# A minibinder for a biotin/lipoyl-containing protein

The target was a biotin/lipoyl-containing protein from an unclassified Thalassospira, possibly a single domain of it.

Target sequence: MNQRGGTYNVNMPNFGNLGTYSVVEIFVQPGQVVAVEQPLLTVEANKTSSEVSAPVQGVVGTIMVSVGDEVYSGACVMTINT

Starting binder sequence: MSDEELINTFRIIFNAVFRKTRSRRLIYRRTFRELNRRGFDISIRQRAELYRLIRRLIREKMA

Predicted complex (target, then binder):
């Protein structure tokens, strides 16, 4: 089990689009316990829909995006406290 | 419980939920709620695999 204590930054993955993705739906709230691979949010670019999932187990800290926001690959979308 | 037994049970639960709703949020929420209500001991690895499975099932059925 590879775990780092403290705050883990969940970043937008590189889905292959060089532009932005729009945040379509956020599945979690601050303070919510999440499991590894649990879906956190859905993004969309053109006709492509992608899901950002939890890379670690923990408690959702700050959610830095809202539905309708545009995000680039690599942008931090939320934190998970481990 | 074995992975095979867990996956089979999970698919049954998923199908029952999917008959009632097409909301991704509700599908995730209700499927795992019912699994938890059944009281299975599920390891961290098994839970991660179930999230991967339901994500795949949703993509297949809602494509």

All structures and binding outcomes described here were predicted by computation, and none was measured in an experiment.

## Step 1

The binder mutations Arg25→Asn/Tyr28→Ile/Ile44→Thr/Tyr51→Asn were predicted to bind less well than the starting sequence. Positions 25 and 28 lay in the second helix, 44 and 51 in the third. Neither sequence could be placed reliably on the target, so contacts offered no explanation. The starting design remained the parent sequence.

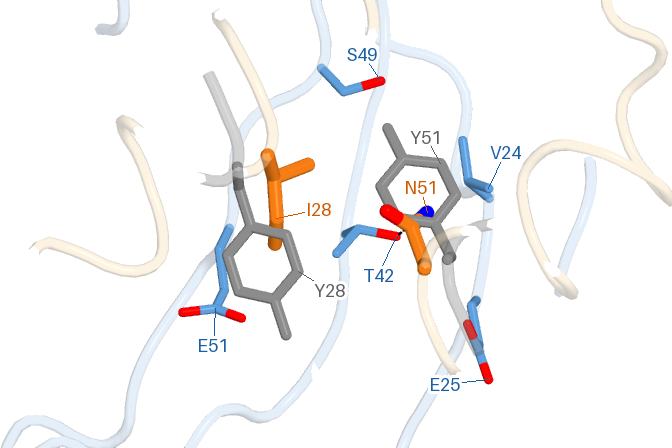
Tyr51→Asn and Tyr28→Ile, with the old binder overlaid on the new pose, show old side chains in gray, new ones in orange, and target residues, including Glu25, Thr42 and Glu51, in blue. In every panel, a dashed line is a polar contact in that particular model; the discussion ignores those that don't recur across predictions.

## Step 2

The Arg47→Tyr/Tyr51→Ser variant appeared to have lower predicted affinity than the parent sequence. It removed a positive charge from the third helix and shifted the position of an aromatic ring. The binding mode stayed uncertain, and the variant was dropped.

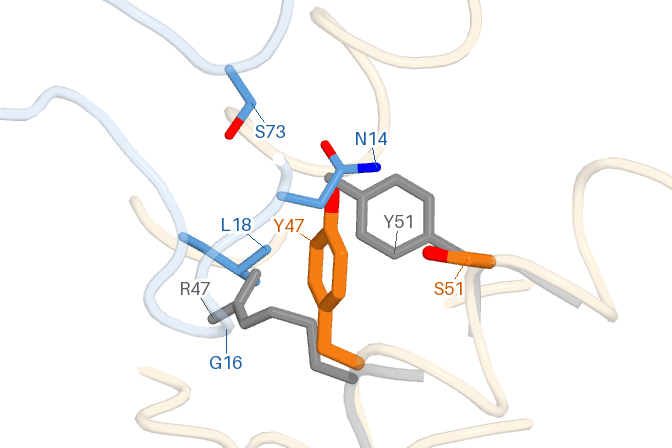
Arg47→Tyr and Tyr51→Ser appear near target Asn14, Leu18 and Ser73, with the old binder overlaid on the new pose.

## Step 3

Tyr28→Met/Arg52→Asn was expected to weaken binding. The second helix lost a ring and the third a charge, but without a dependable pose neither loss could be tied to a contact. The parent sequence was kept.

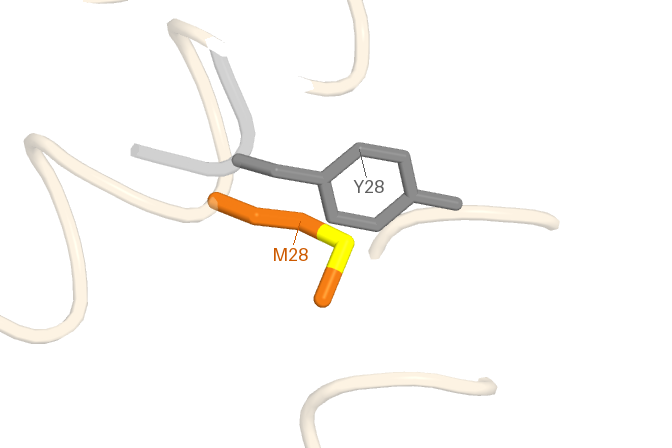
Tyr28→Met is shown with the old binder overlaid on the new pose and no target residue close enough to draw.

## Step 4

Variant Ile44→Leu/Arg55→Lys showed a gain in predicted affinity and became the parent sequence. A well-defined complex emerged, with both of these third-helix residues at the interface. Leu44 packed against target Ala35 and Gln57. Lys55 formed a salt bridge with target Glu37, hydrogen-bonded to that residue's backbone and to Ser53, and rested against Pro39.

A nonpolar side chain beside alanine and an amine among oxygen atoms were both sensible pairings, although neither mutation could be credited alone.

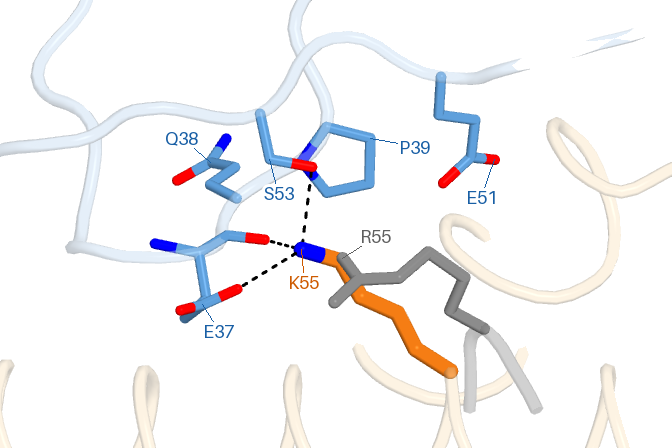
Arg55→Lys is shown with target Glu37, Pro39 and Ser53.

## Step 5

The modelled binding of Tyr28→Lys/Leu44→Lys/Ala48→Leu/Lys55→Tyr was judged far worse than that of the parent sequence. The variant had no reliable pose and was discarded.

Every mutation altered an interface residue. Binder Tyr28 had packed against target Pro39 and Glu51 and hydrogen-bonded to the latter, while Ala48 had fitted against target Val36, where leucine may have been too bulky. The mutations also put a charge at nonpolar position 44 and removed the one that paired position 55 with target Glu37.

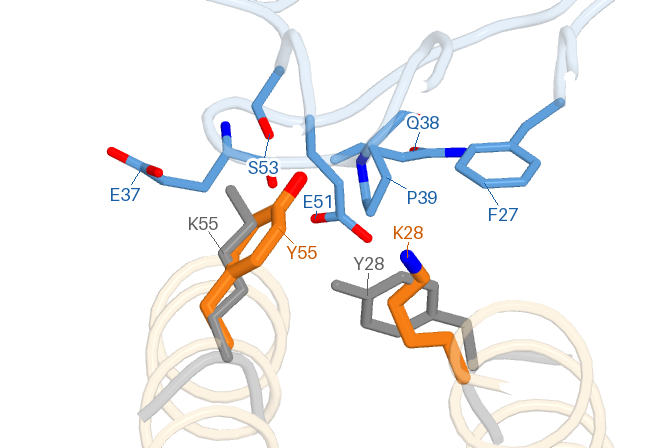
Lys55→Tyr and Tyr28→Lys are overlaid on the earlier pose near target Glu37, Pro39 and Glu51.

## Step 6

For the binder carrying Arg47→Met/Lys55→Arg, predicted association was disfavored relative to the parent sequence, which was kept. The pose became uncertain. Arg47 had only grazed target Ala35 and Gln38, whereas Lys55 had been closely engaged with Glu37 and Ser53. However, position 55 kept its charge and position 47 did not, so the better-connected residue was not necessarily responsible.

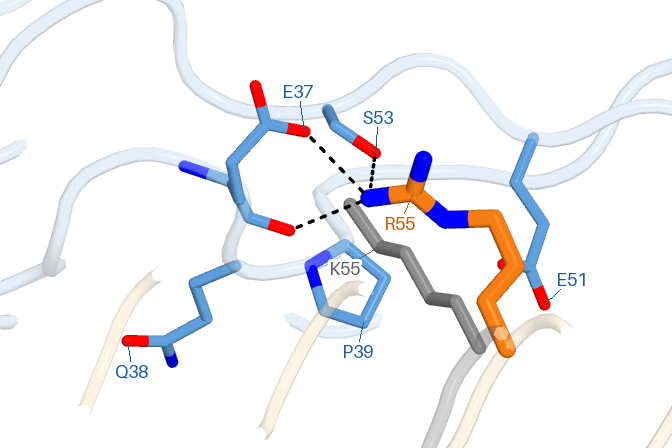
Lys55→Arg is shown with target Glu37, Glu51 and Ser53.

## Step 7

Arg25→Leu/Tyr28→Phe/Leu44→Lys was a large predicted regression, left no clear binding mode, and was rejected. Leucine could not reproduce the salt bridge from binder Arg25 to target Glu25, and phenylalanine lacked the hydroxyl that Tyr28 had offered target Glu51. Lysine again replaced the leucine beside target Ala35. Any of these could have contributed.

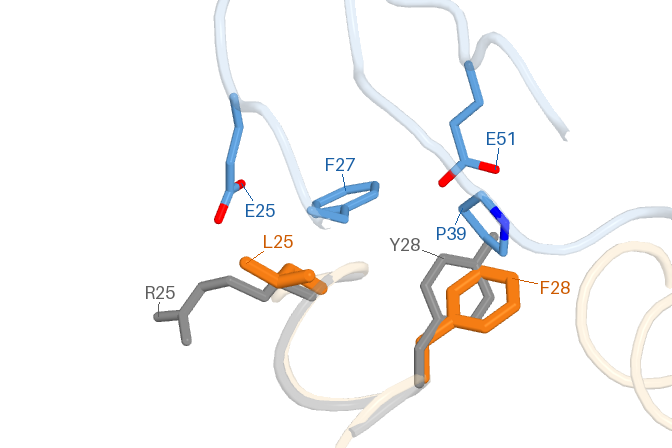
Arg25→Leu and Tyr28→Phe are overlaid on the earlier pose near target Glu25, Phe27, Pro39 and Glu51.

## Step 8

The Phe10→Met/Ser23→Arg/Glu49→Ile/Lys55→Arg variant had higher computed affinity and became the parent sequence. Arg55 kept the lysine's bonds to target Glu37 and Ser53 and added a salt bridge to Glu51, plausibly because its broad guanidinium group could span both carboxylates. Arg23, in a binder loop, brushed target Glu25, while positions 10 and 49 made no lasting contact.

Elsewhere, binder Tyr51 gained a hydrogen bond to target Gln38, Ala48 met Glu37, and Leu44 lost contact with Ala35. No single mutation could claim the gain, but arginine was evidently acceptable at position 55, which cast suspicion on Arg47→Met in step 6.

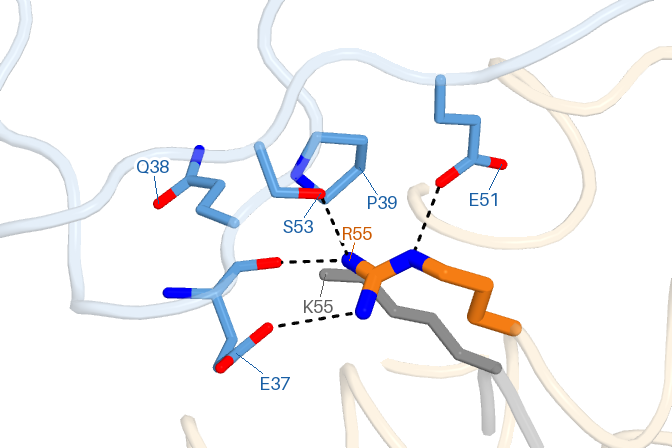
Lys55→Arg is shown among target Glu37, Pro39, Glu51 and Ser53.

## Step 9

Arg24→Tyr/Arg25→Lys/Arg47→Tyr/Arg52→Tyr was expected to weaken binding greatly and was not retained. Binder Arg24 and Arg52 had formed salt bridges with target Glu51 and Glu37, respectively, and Arg25 had lain against target Glu25 and Phe27. Trading arginines for bulky, neutral rings on this acidic surface may explain why no convincing pose remained.

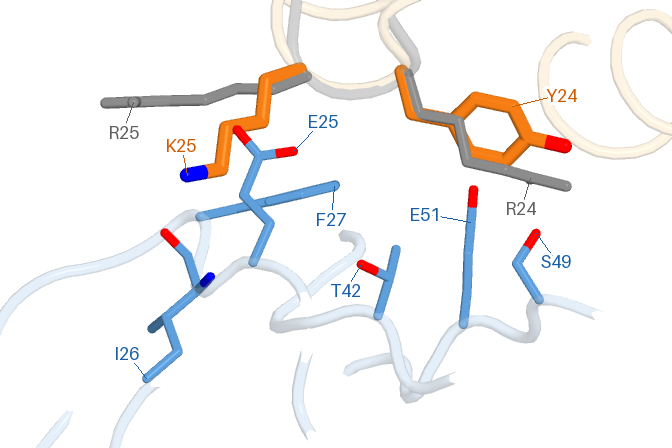
Arg24→Tyr and Arg25→Lys are overlaid on the earlier pose near target Glu25, Phe27 and Glu51.

## Step 10

Variant Phe40→Tyr showed essentially no change in predicted affinity. This binder loop position made no persistent contact with the target either way, so the added hydroxyl apparently had little to offer. The parent sequence kept phenylalanine.

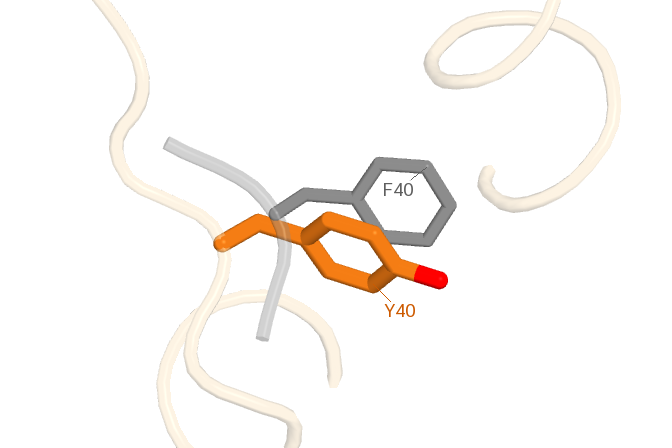
Phe40→Tyr is shown with no target residue close enough to draw.

## Step 11

The modelled binding of Arg47→Glu was judged far worse, and arginine was kept. Arg47 had made only glancing contact with target Ala35, yet the variant lost its defined pose. Direct contacts did not account for so large an effect. The reversed charge may have been repelled by the target's glutamates, or may have disturbed the binder's own helices.

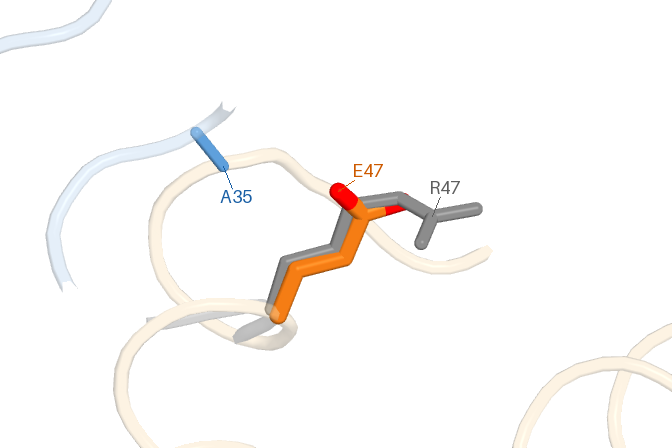
Arg47→Glu is overlaid on the earlier pose beside target Ala35.

## Step 12

For the binder carrying Arg24→Lys, predicted association was less favorable than for the parent sequence, which stood. Arginine, near the start of the second helix, had packed against target Phe27 and Glu51 and formed a salt bridge with the latter. Lysine only skimmed these residues and Ser49. Keeping the charge was therefore insufficient, and poorer packing may have been the cost.

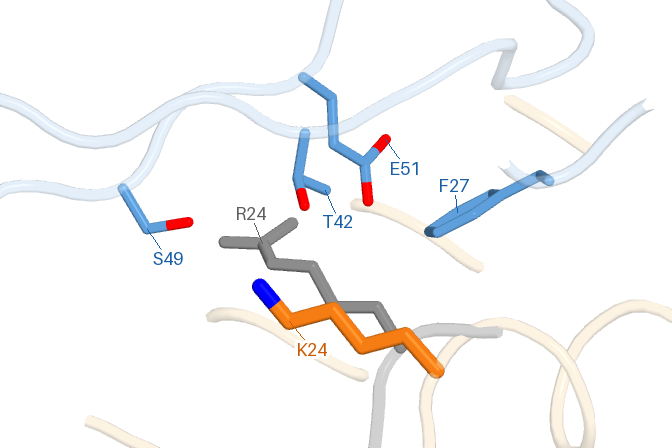
Arg24→Lys is shown with target Phe27, Ser49 and Glu51.

## Step 13

Tyr28→Thr was a large predicted regression, with no trustworthy pose, and was discarded. The tyrosine had packed against target Phe27, Pro39 and Glu51 while hydrogen-bonding to Glu51. Threonine kept a hydroxyl but probably lacked both the reach to deliver it and the surface to replace the ring.

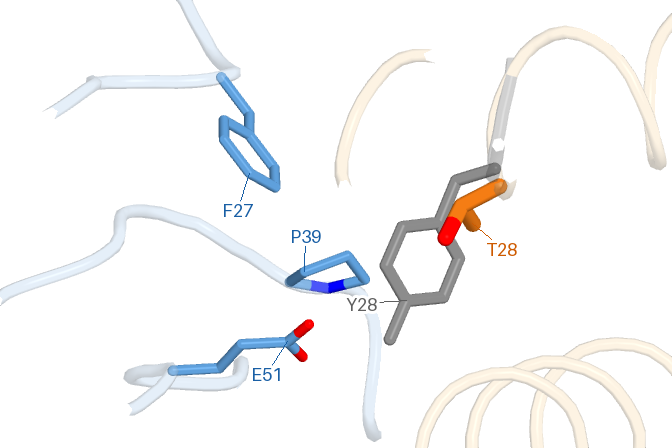
Tyr28→Thr is overlaid on the earlier pose near target Phe27, Pro39 and Glu51.

## Step 14

The Arg23→Gln/Arg24→Lys variant had much lower computed affinity and no settled pose, so the parent sequence stayed. Arg24→Lys alone had been less damaging, which implicated the mutation at position 23. Although Arg23 had touched target Glu25 only lightly, its charge may have helped hold the binder loop near that carboxylate.

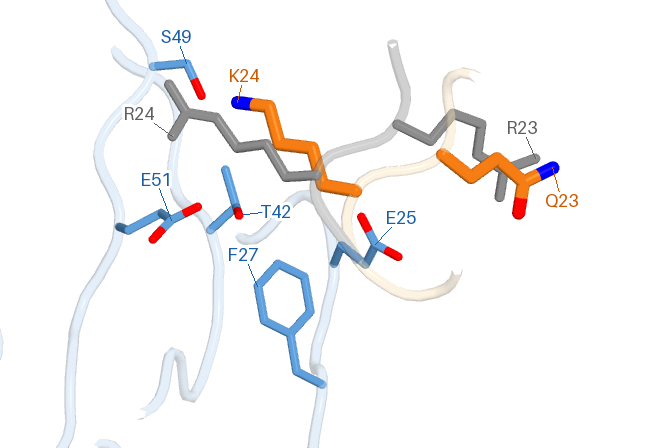
Arg24→Lys and Arg23→Gln are shown with target Glu25, Phe27 and Glu51.

## Step 15

Met1→Pro/Arg24→Leu was expected to strengthen binding and was carried forward. Leu24 gave up the salt bridge to target Glu51 but still packed against Phe27, an aromatic ring well suited to a hydrophobic partner. Binder Leu44 regained target Ala35, while Ala48 lost Glu37.

Position 1 made no sustained contact, making leucine the likelier cause, though it was not tested alone. Together with step 12, this suggested that packing mattered more than charge at position 24.

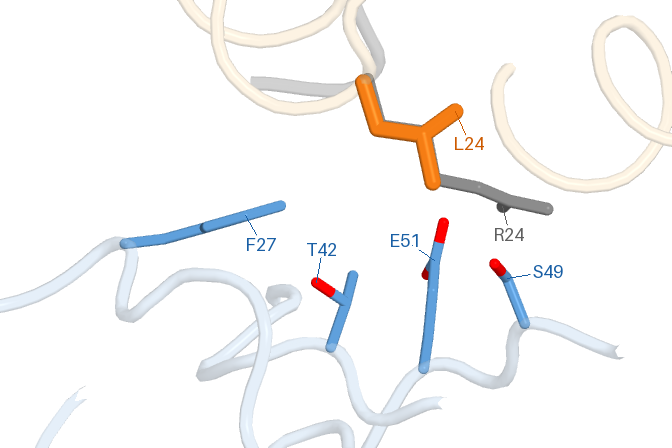
Arg24→Leu is shown with target Phe27, Thr42 and Glu51.

## Step 16

Variant Ala16→Glu/Arg29→Glu/Asn36→Ala showed a gain in predicted affinity and became the parent sequence. None of these positions, in the first and second helices, held a contact with the target before or after, so contacts did not explain the gain. Alanine's preference for helices, or a better charge balance within the arginine-rich binder, might have stabilized the fold.

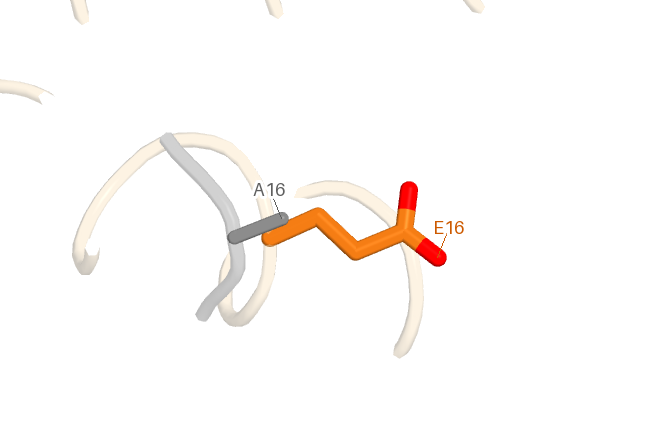
Ala16→Glu is shown with no target residue close enough to draw.

## Step 17

The modelled binding of Tyr28→Leu/Tyr51→Leu was judged far worse, and both tyrosines were kept. Binder Tyr51 had lain across the target loop at Ala35, Glu37, Gln38 and Pro39, hydrogen-bonding to Gln38, while Tyr28 had engaged target Pro39 and Glu51. Leucine preserved hydrophobicity but supplied neither a flat ring nor a hydroxyl, which plausibly explained the loss of a reliable pose.

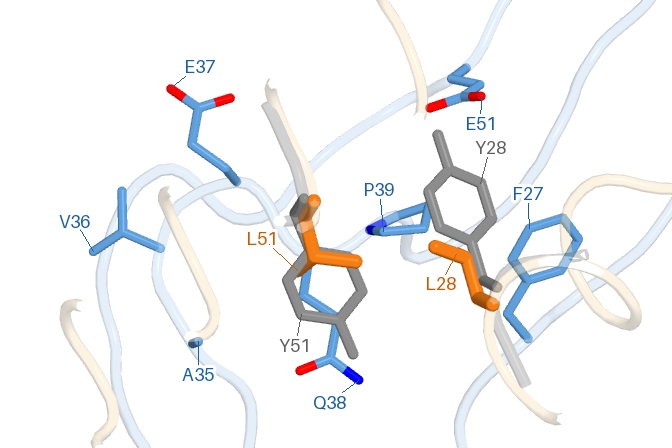
Tyr51→Leu and Tyr28→Leu are overlaid on the earlier pose near target Gln38, Pro39 and Glu51.

## Step 18

For the binder carrying Ile42→Ala, predicted association was favored over the parent sequence, and the mutation was adopted. Neither side chain, in the loop before the third helix, made a stable contact with the target. Any benefit was presumably indirect, perhaps through the way the loop positioned that helix.

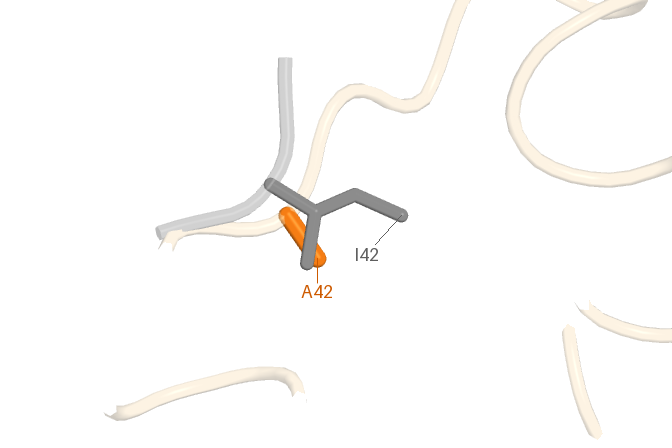
Ile42→Ala is shown with no target residue close enough to draw.

## Step 19

Leu44→Asn was a predicted regression and was rejected. Leucine had covered target Val33, Ala35 and Gln57. Asparagine hydrogen-bonded to Gln57 and packed against it but left the nonpolar residues, and binder Tyr51 also lost contact with Ala35. The new hydrogen bond apparently did not repay the lost hydrophobic packing.

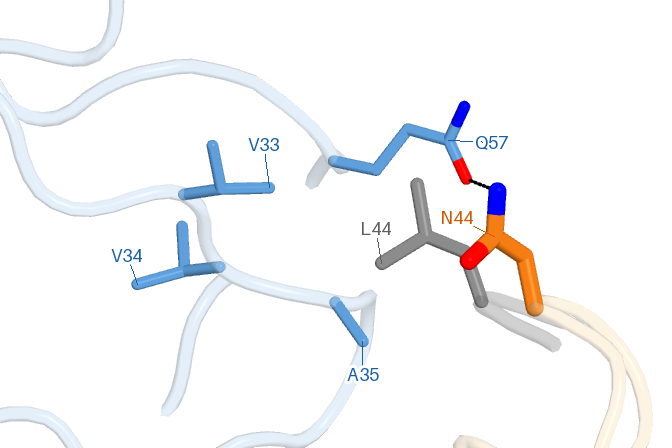
Leu44→Asn is shown with target Val33, Ala35 and Gln57.

## What the predictions favored

The best design was the product of step 18 and included the mutations from steps 4, 8, 15 and 16, with position 55 restored to arginine. It was predicted to bind far better than the starting sequence, through a confidently modelled interface.

Final binder sequence: PSDEELINTMRIIFNEVFRKTRRLRLIYERTFRELARRGFDASLRQRAILYRLIRRLIREKMA

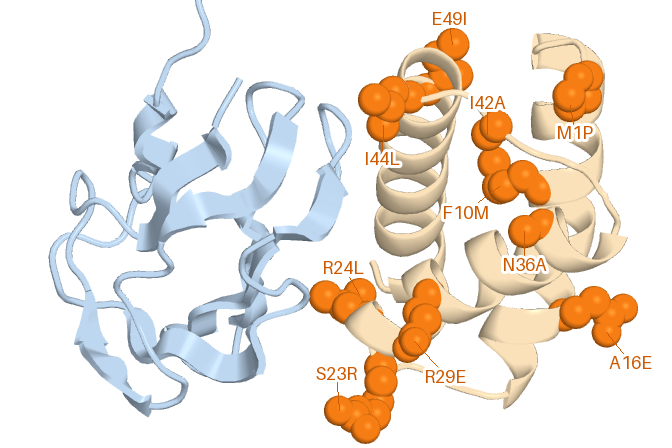
The final complex shows the target in pale blue and the binder in pale orange, with side chains that differ from the start as orange spheres.

The predictions favored tyrosines at binder positions 28 and 51, both packed against target Pro39 and hydrogen-bonded to target Glu51 and Gln38, respectively. Arginines served the surrounding acidic residues: Arg23 and Arg25 paired with target Glu25, Arg52 with Glu37, and Arg55 with Glu37 and Glu51 while also hydrogen-bonding to Ser53. Nonpolar side chains completed the interface, with binder Leu24 on target Phe27, Leu44 on Val33 and Ala35, and the small Ala48 on Val36.

Mutations tested singly argued against threonine at binder position 28, lysine at 24, asparagine at 44 and glutamate at 47, despite that last position's slight contact. Evidence for Arg25, Ala48, Tyr51 and Arg52 was less direct, since they were only changed in combination. Overall, the predictions favored keeping aromatic and hydrophobic packing intact, setting positive charges beside the target's glutamates, and placing added negative charge away from the interface.